Shaping a minibinder for a helical site on a phage protein

A surface that mixes charged and nonpolar side chains poses a chemical problem: a binder must cover the greasy parts without stranding nearby charges away from water or a partner. The target here, a phage protein, has such a site, mostly helical, with isoleucine, leucine and alanine among lysines and acidic residues. All structures and outcomes below come from computation, and none from measurement.

Target sequence: MSDQKIDYFDGIRDHFSQLDTQIIEVPEWGLVGDKAIYCKPFNMLEKQKIFKGATNTDLIVLIDVIIEKALTKDGDKMFNATHILAFKTKADTNVIADVATKIMGTGNKDIEDNKKN

Starting minibinder, 91 residues: SKEEEEAFDGFKRILLRGEVEDIGPEERKVLEKALKLNPEILEMVNEMIEEFEEDLAKNPSKEEKKEYKENIKFLKKLQKILEEIKKEQNQ

Predicted complex (target, then binder):
């Protein structure tokens, strides 16, 4: 059998695989150094699952972003569904928003740099 | 499996909304599938209730106490529904 014809998707796949894991420190939660949050870029299925037509400013969505994407250094999920109500009642909303925003920005390095004119 | 993960996601969505009045017939169907494929969900709910009850015992502020009680109320409704489903599924 001959090989399949040229897979034009290879470049897309290669680019996605090369995006770096981001390290997010959250001193307010003691998550620094080896305990920092690690995250990988979203793919479209993950975004569709988490957002389901909602905007990224919905506070409930921000918790879901953290639950689904925050990893330990070893690649395990740092949080799980049992933490949801604790996030809603025991965590600073501003810190949740900051962390979720950084997670959502993973993989967008230097593309929209607006440092100055 | 993908099927187990999808069913668990439905349970997670109910926790994310966290409103007692939002648990209606459609949410019950979600919970039926979730419990069938992920039996540990009932134990998870029990543990969350216990954790918030322990938090109430730690002399929280008046506002924290109100919030913890609302979480317990929601979780206990969820627990009751899951126990009813478990009983029905044993038929």
């Amino acid at each position: 059998m001959s090989d399949q014809k040229i897979d034009y998707f290879d470049g897309i796949r290669d680019h996605f695989s090369q995006l770096d894991t981001q390290i997010i420190e959250v001193p307010e939660w003691g998550l620094v150094g080896d305990k920092a949050i690690y995250c990988k870029p979203f793919n479209m299925l993950e975004k569709q699952k988490i957002f389901k037509g909602a905007t990224n400013t919905d506070l409930i969505v921000l918790i879901d972003v953290i639950i689904e994407k925050a990893l330990t250094k070893d690649g395990d999920k740092m949080f799980n569904a049992t933490h949801i109500l604790a996030f809603k009642t025991k965590a600073d909303t501003n810190v949740i928003a900051d962390v979720a925003t950084k997670i959502m920005g993973t993989g967008n390095k230097d593309i929209e740099d607006n440092k100055k004119n | 499996s993908k099927e187990e993960e999808e069913a668990f996601d439905g349970f997670k969505r109910i926790l994310l909304r966290g409103e007692v009045e939002d648990i209606g017939p459609e949410e019950r169907k979600v919970l039926e599938k979730a419990l069938k494929l992920n039996p540990e969900i009932l134990e998870m709910v029990n543990e969350m209730i216990e954790e918030f009850e322990e938090d109430l015992a730690k002399n929280p502020s008046k506002e924290e106490k109100k919030e913890y009680k609302e979480n317990i109320k929601f979780l206990k409704k969820l627990q009751k529904i899951l126990e009813e489903i478990k009983k029905e599924q044993n038929q």

Each variant is made from the baseline, the best design so far, and compared with it. Replacements are always in the binder, and they carry forward only when a variant becomes the baseline.

What does L15->F do in the binder's first helix? Predicted affinity decreases. Leucine lies against target A81 and I84, whereas phenylalanine meets I84 and L85 and makes a backbone hydrogen bond to target K88. Binder F11 also takes over from F8 at target A81. The larger ring may shift the helix unfavorably in this setting.

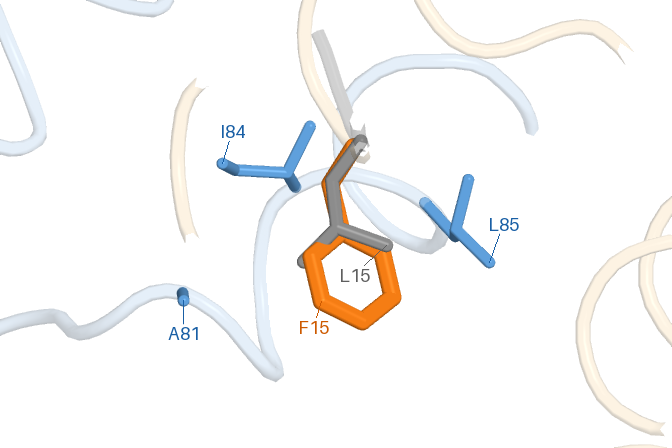
L15->F beside target A81, I84 and L85, with the old side chain gray, the new one orange and target residues blue. Each close-up shows one of several predicted models, with close polar atoms joined by dashes; a bond that most other predictions lack is treated as absent in the text.

How does a variant with F8->L, K12->H and D55->P fare? It is far less likely to bind, by the model, and has no reliable placement. In the baseline, F8 touches target A81, K12 forms salt bridges with target D64 and E68, and D55 pairs with target K90. Lost charge pairing could be responsible, as could a proline disturbing the third helix.

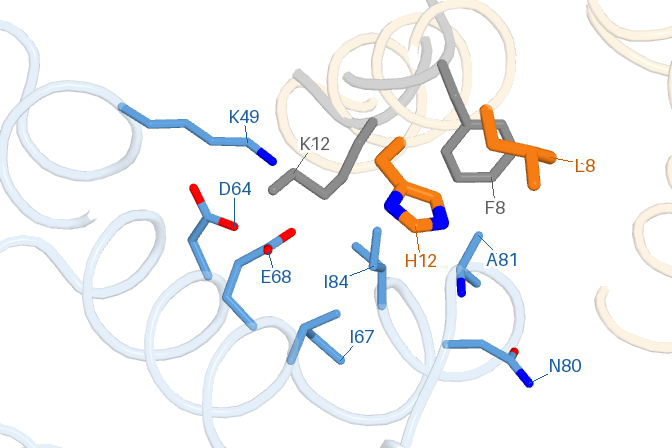
K12->H and F8->L near target K49, D64, E68, A81 and I84.

What follows from R13->L together with F52->Y? The predicted effect is negative, and the bound arrangement becomes uncertain. Leucine cannot reproduce arginine's salt bridge to target D64 or its hydrogen bond to the backbone of target K49. Tyrosine adds a hydroxyl to a ring that rested on target L85 and K90. Either replacement might be the costly one.

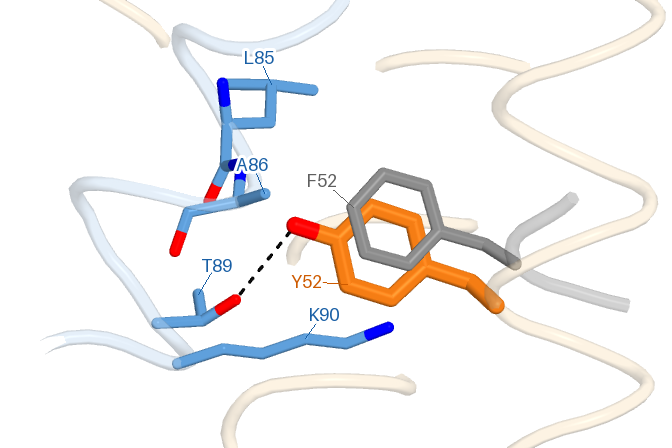
F52->Y with target L85, A86, T89 and K90.

What happens with K12->Y and V45->T? Predicted affinity increases, and this variant becomes the baseline. Lysine paired with target D64 and E68 but sat near the like charge of target K49. Tyrosine hydrogen-bonds to D64 and lies against target I67, A81 and I84. Broader packing and less repulsion plausibly help, though T45, with no lasting target contact, could contribute indirectly.

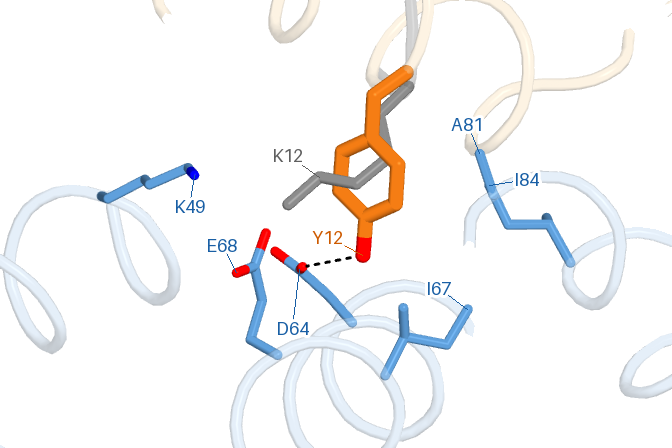
K12->Y among target K49, D64, I67, E68, A81 and I84.

With Y12 and T45 in place, what does L15->F do? The variant is expected to be a much weaker binder. Leucine's fit against target A81 and I84 gives way to no dependable arrangement. Binder Y12 uses that same patch, so the rings at positions 12 and 15 may compete for room.

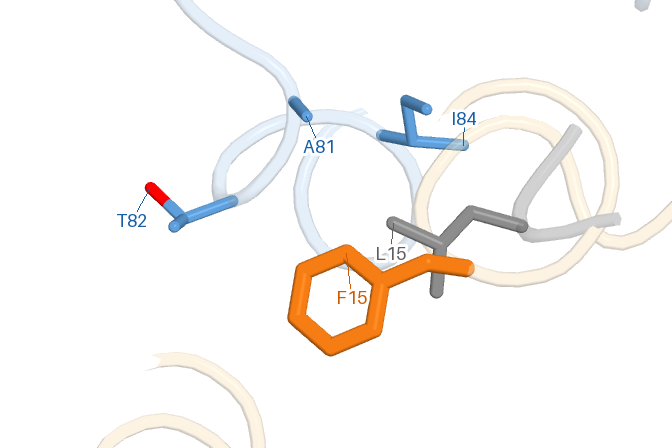
L15->F, overlaid on the earlier design's pose, near target A81, T82 and I84.

How do M44->Q in the third helix and E67->M in the fourth affect the design? Predicted affinity decreases. Glutamine touches target T82 just as methionine did, while M67 settles against target T89, which glutamate only grazed. These contacts do not readily explain the decline.

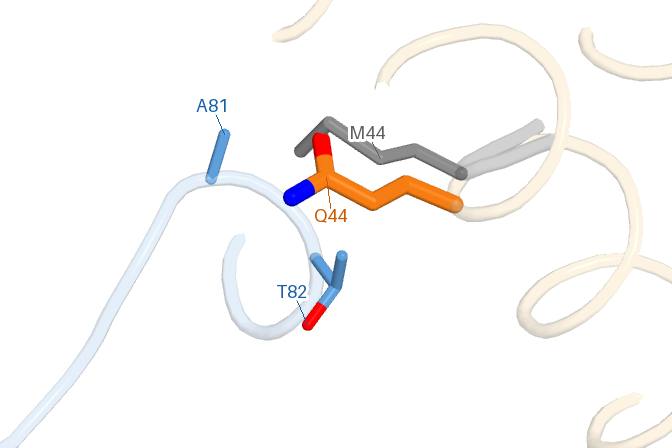
M44->Q beside target A81 and T82.

What comes of combining L16->Y, R17->D and Y68->Q? The predicted effect is strongly negative, with no trustworthy complex. L16 had nestled against target I60, D64 and I84, the loop residue R17 made a backbone hydrogen bond to target K88, and Y68 leaned on target K90. Added bulk, reversed charge and a lost ring are all possible causes.

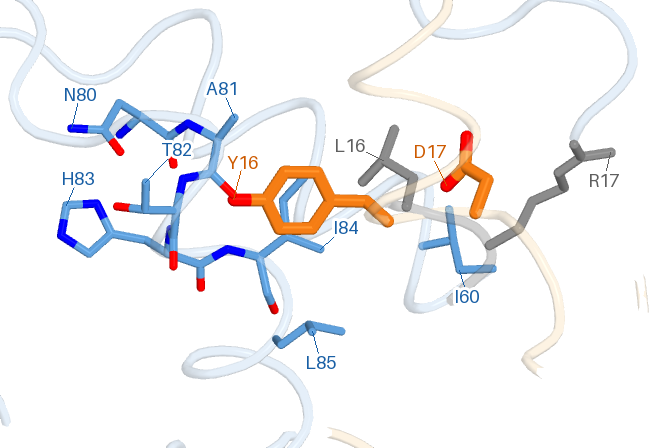
L16->Y and R17->D, overlaid on the earlier design's pose, with target I60, I84 and L85.

What if the first helix takes R13->L, L15->F and L16->I? Binding is far less likely, by the model, which cannot place the variant with confidence. Arginine's salt bridge to target D64 is no longer possible, and the leucines covering target I60, A81 and I84 change shape. L15->F alone is already very costly on this baseline, so little can be concluded about the others.

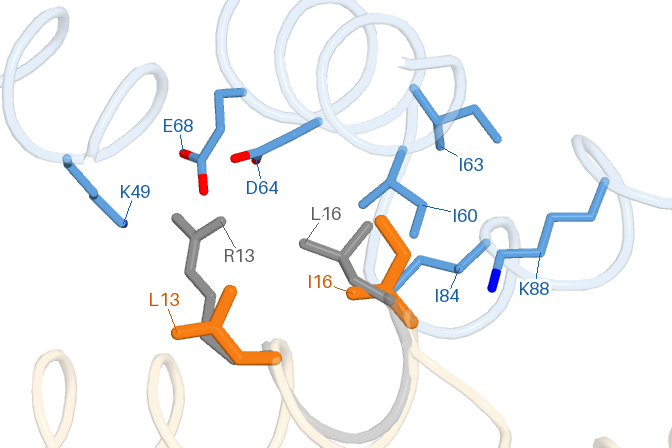
L16->I and R13->L, overlaid on the earlier design's pose, near target K49, I60, D64 and I84.

What does E67->M do by itself? Predicted affinity is essentially unchanged, so the baseline keeps E67. Methionine makes fuller contact with target T89, and binder E51 gains a salt bridge to target K90, without net benefit. This points to M44->Q as the likely cost in the earlier pair.

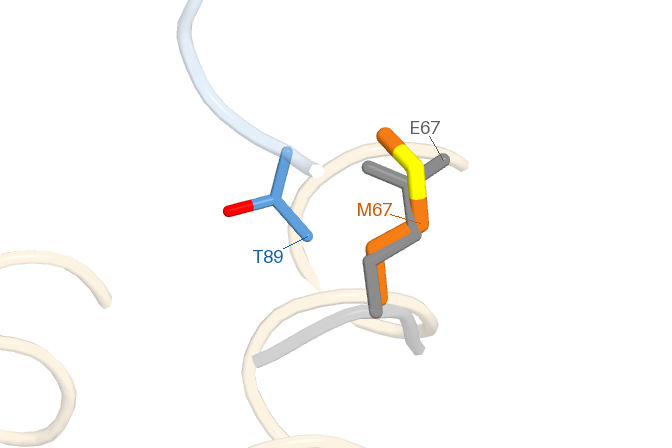
E67->M next to target T89.

How does the combination of Y12->K, L15->F and M44->Q turn out? It is expected to be a stronger binder and becomes the baseline. K12 regains its salt bridges to target D64 and E68. F15 spreads across target A81, T82, I84 and L85, further than leucine reached, with a backbone hydrogen bond to target K88. Position 44 moves from target T82 to N80, binder F11 arrives at A81 and T82, and binder R13 lets go of D64.

The replacements appear to depend on one another. Removing Y12 may make room for F15, but that cannot be the whole reason, since the first variant also had K12 and F15. The only differences from that variant are Q44 and T45, which may let the rings settle over target T82.

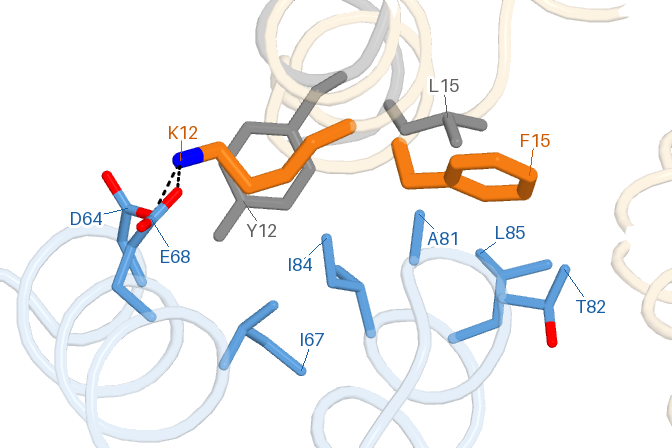
Y12->K and L15->F with target D64, E68, A81, T82, I84 and L85.

What is the effect of F11->V, F15->E and L75->Q? Predicted affinity decreases sharply, and no convincing complex emerges. The original side chains together covered target A81, T82, I84 and L85. Shrinking one and making the others charged or polar probably dismantles this largely nonpolar contact.

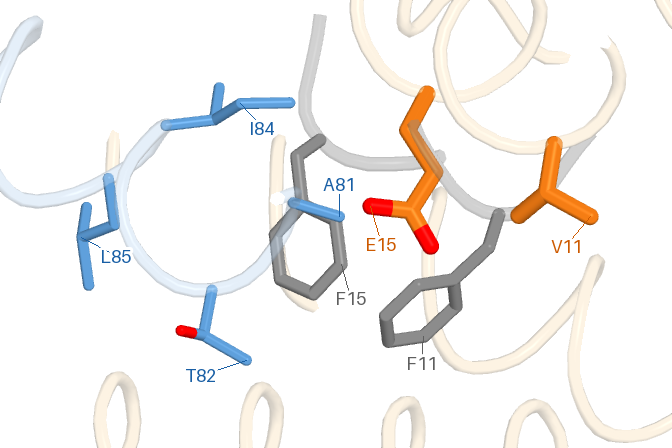
F15->E and F11->V near target A81, T82, I84 and L85.

What does adding a hydroxyl through F8->Y do? The predicted effect is positive, and Y8 joins the baseline. Phenylalanine lay against target I67 and K77, whereas tyrosine rests on target A81 and hydrogen-bonds to its backbone. Binder K12 now touches A81 too. The hydroxyl plausibly anchors the ring while preserving aromatic packing.

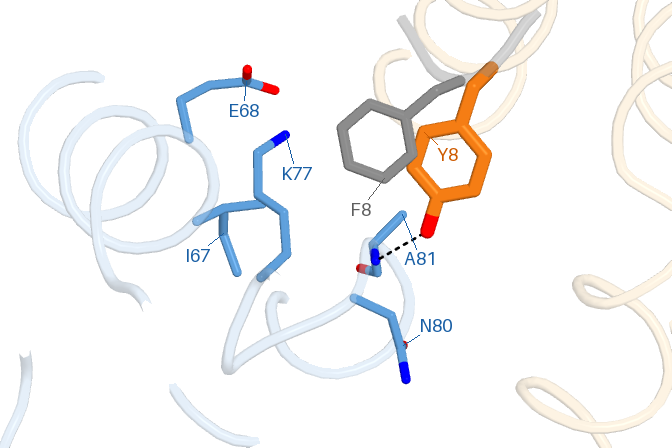
F8->Y among target I67, E68, K77, N80 and A81.

Where do F11->L and E67->N leave the design? It is much less likely to bind, by the model. Leucine fails to hold the ring's contact with target A81 and T82, and binder Y8 swings from A81 to target E68 and K77. N67 touches target T89. Since position 67 tolerated methionine earlier, the lost ring is the likelier cause, though it is not tested alone.

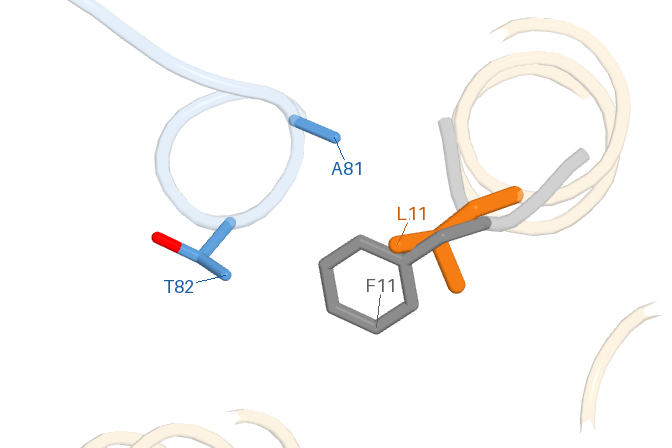
F11->L beside target A81 and T82.

What about Y8->W, R13->Q and E67->S together? This variant is expected to be a weaker binder. Tryptophan lies on target I67 and E68, giving up tyrosine's hydrogen bond to the A81 backbone. Position 13 has no persistent target contact before or after, and S67 meets target T89. Losing the anchor at A81 is a reasonable explanation, although the other replacements may share the cost.

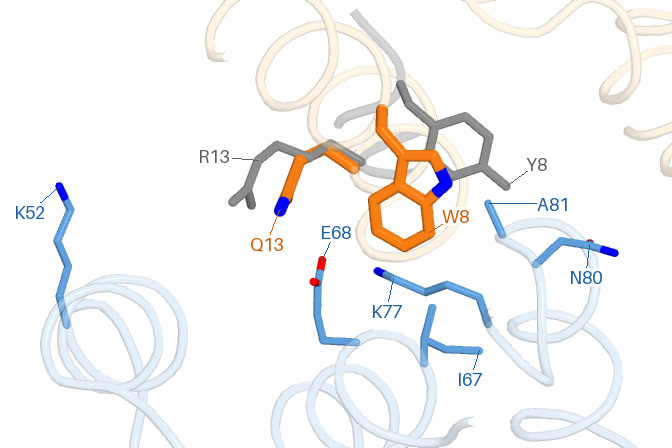
Y8->W and R13->Q with target I67, E68, K77 and A81.

How does the site respond to F15->W? Predicted affinity decreases steeply, leaving the binder without a well-defined position. Phenylalanine fitted across target A81, T82, I84 and L85, and the larger indole probably exceeds the space available there.

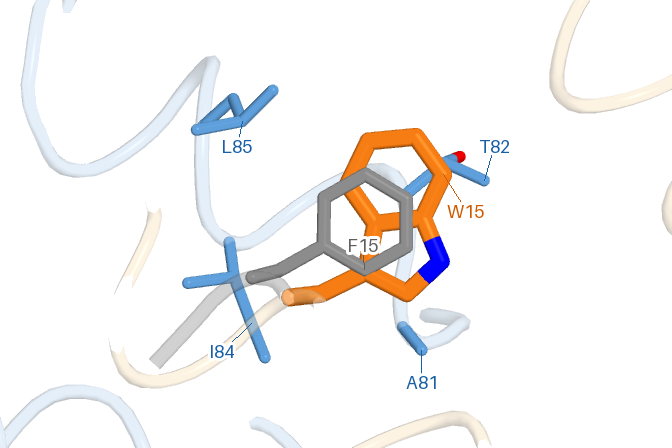
F15->W near target A81, T82, I84 and L85.

What results from L16->V with L75->M? The predicted effect is strongly negative. Valine keeps target I60 but no longer reaches D64 or I84, and backbone hydrogen bonding to target K88 shifts from binder F15 and R17 to V16. M75 retains target L85 and adds T82. Shorter reach at 16 may hurt, or methionine may intrude where the binder's rings sit.

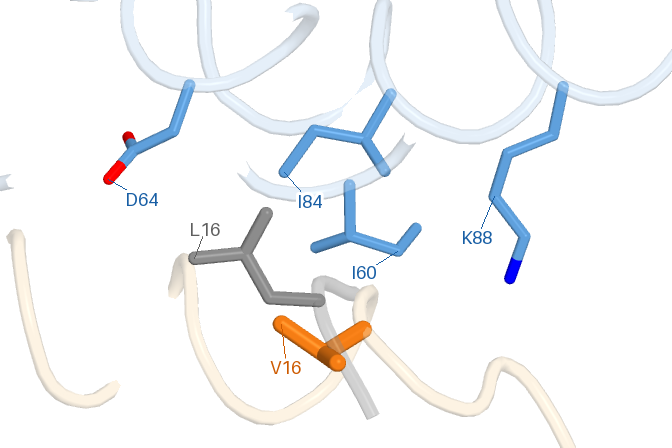
L16->V with target I60, D64, I84 and K88.

How does L16->A fare alongside Q44->M? The variant is less likely to bind, by the model. Alanine only brushes target I60, I84 and K88, while position 44 stays against target N80. Lost leucine packing is a plausible cause. The decline is milder than with valine, but the accompanying replacements differ, so the two side chains cannot be ranked.

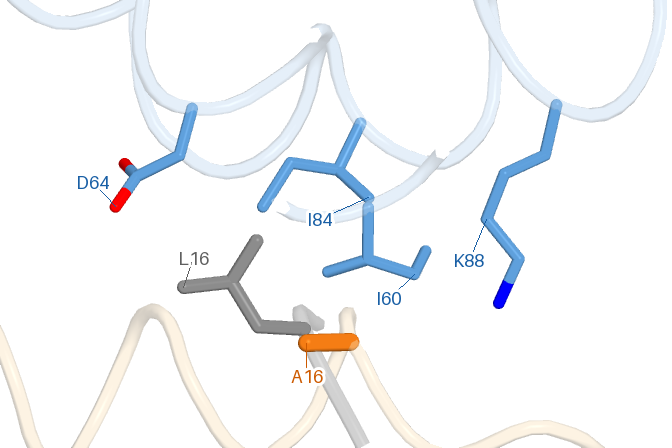
L16->A with target I60, D64, I84 and K88.

What happens when Q44->R accompanies Y68->F? The variant is expected to be a far weaker binder. Position 44 moves from target N80 to T82, binder F11 loses T82, and binder Y8 leaves target A81 for E68. F68 keeps target T89 but loses K90. Arginine may displace the first helix's rings, though the missing hydroxyl at 68 could also matter.

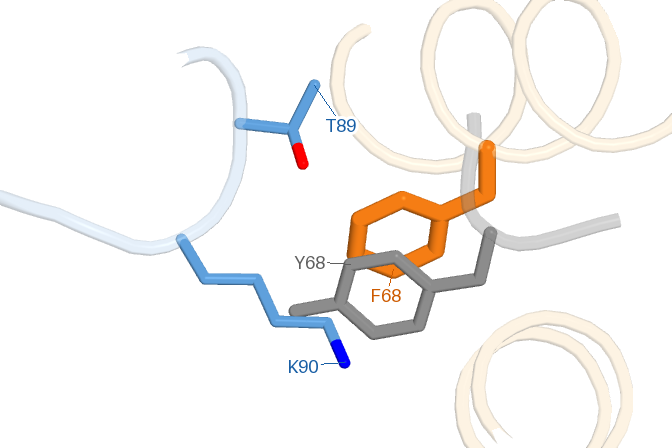
Y68->F beside target T89 and K90.

The best design overall carries F8->Y, L15->F, M44->Q and V45->T. It is far more likely to bind than the start, by the model, and its interface is predicted with confidence.

Final sequence: SKEEEEAYDGFKRIFLRGEVEDIGPEERKVLEKALKLNPEILEQTNEMIEEFEEDLAKNPSKEEKKEYKENIKFLKKLQKILEEIKKEQNQ

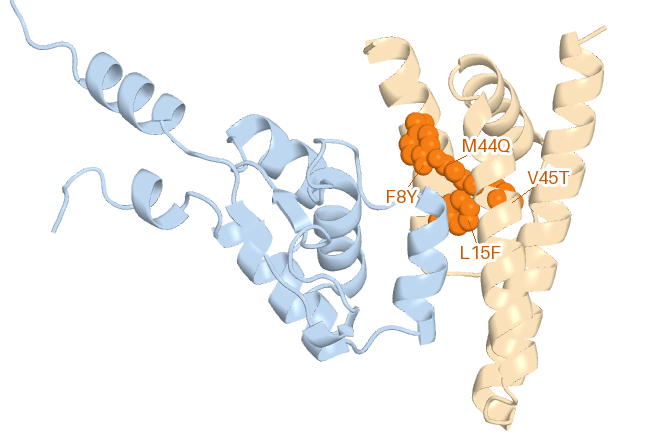
The whole final complex, with the target pale blue, the binder pale orange and side chains that differ from the start as orange spheres.

The predictions favor a binder whose first helix covers target A81, T82, I84 and L85 with well-fitted rings: tyrosine at 8, bonded to the A81 backbone, and phenylalanines at 11 and 15. F15 is favored only in the company of K12, which pairs with target D64 and E68, Q44, which rests on target N80, and T45. Leucine at 16 extends the packing to target I60.

Other modelled contacts are not tested singly. Binder M48, F52 and L75 provide nonpolar cover around target T82 and L85, binder D55 and Y68 engage target K90, and binder R17 and N71 hydrogen-bond to target K88 and T89, respectively. Extra packing from binder position 67 shows no predicted benefit. The predictions disfavor tryptophan at 15 and tyrosine at 12 alongside F15. On the less direct evidence of combined replacements, they also disfavor smaller side chains at 11 or 16, charge at 15, tryptophan at 8, arginine at 44 and proline at 55.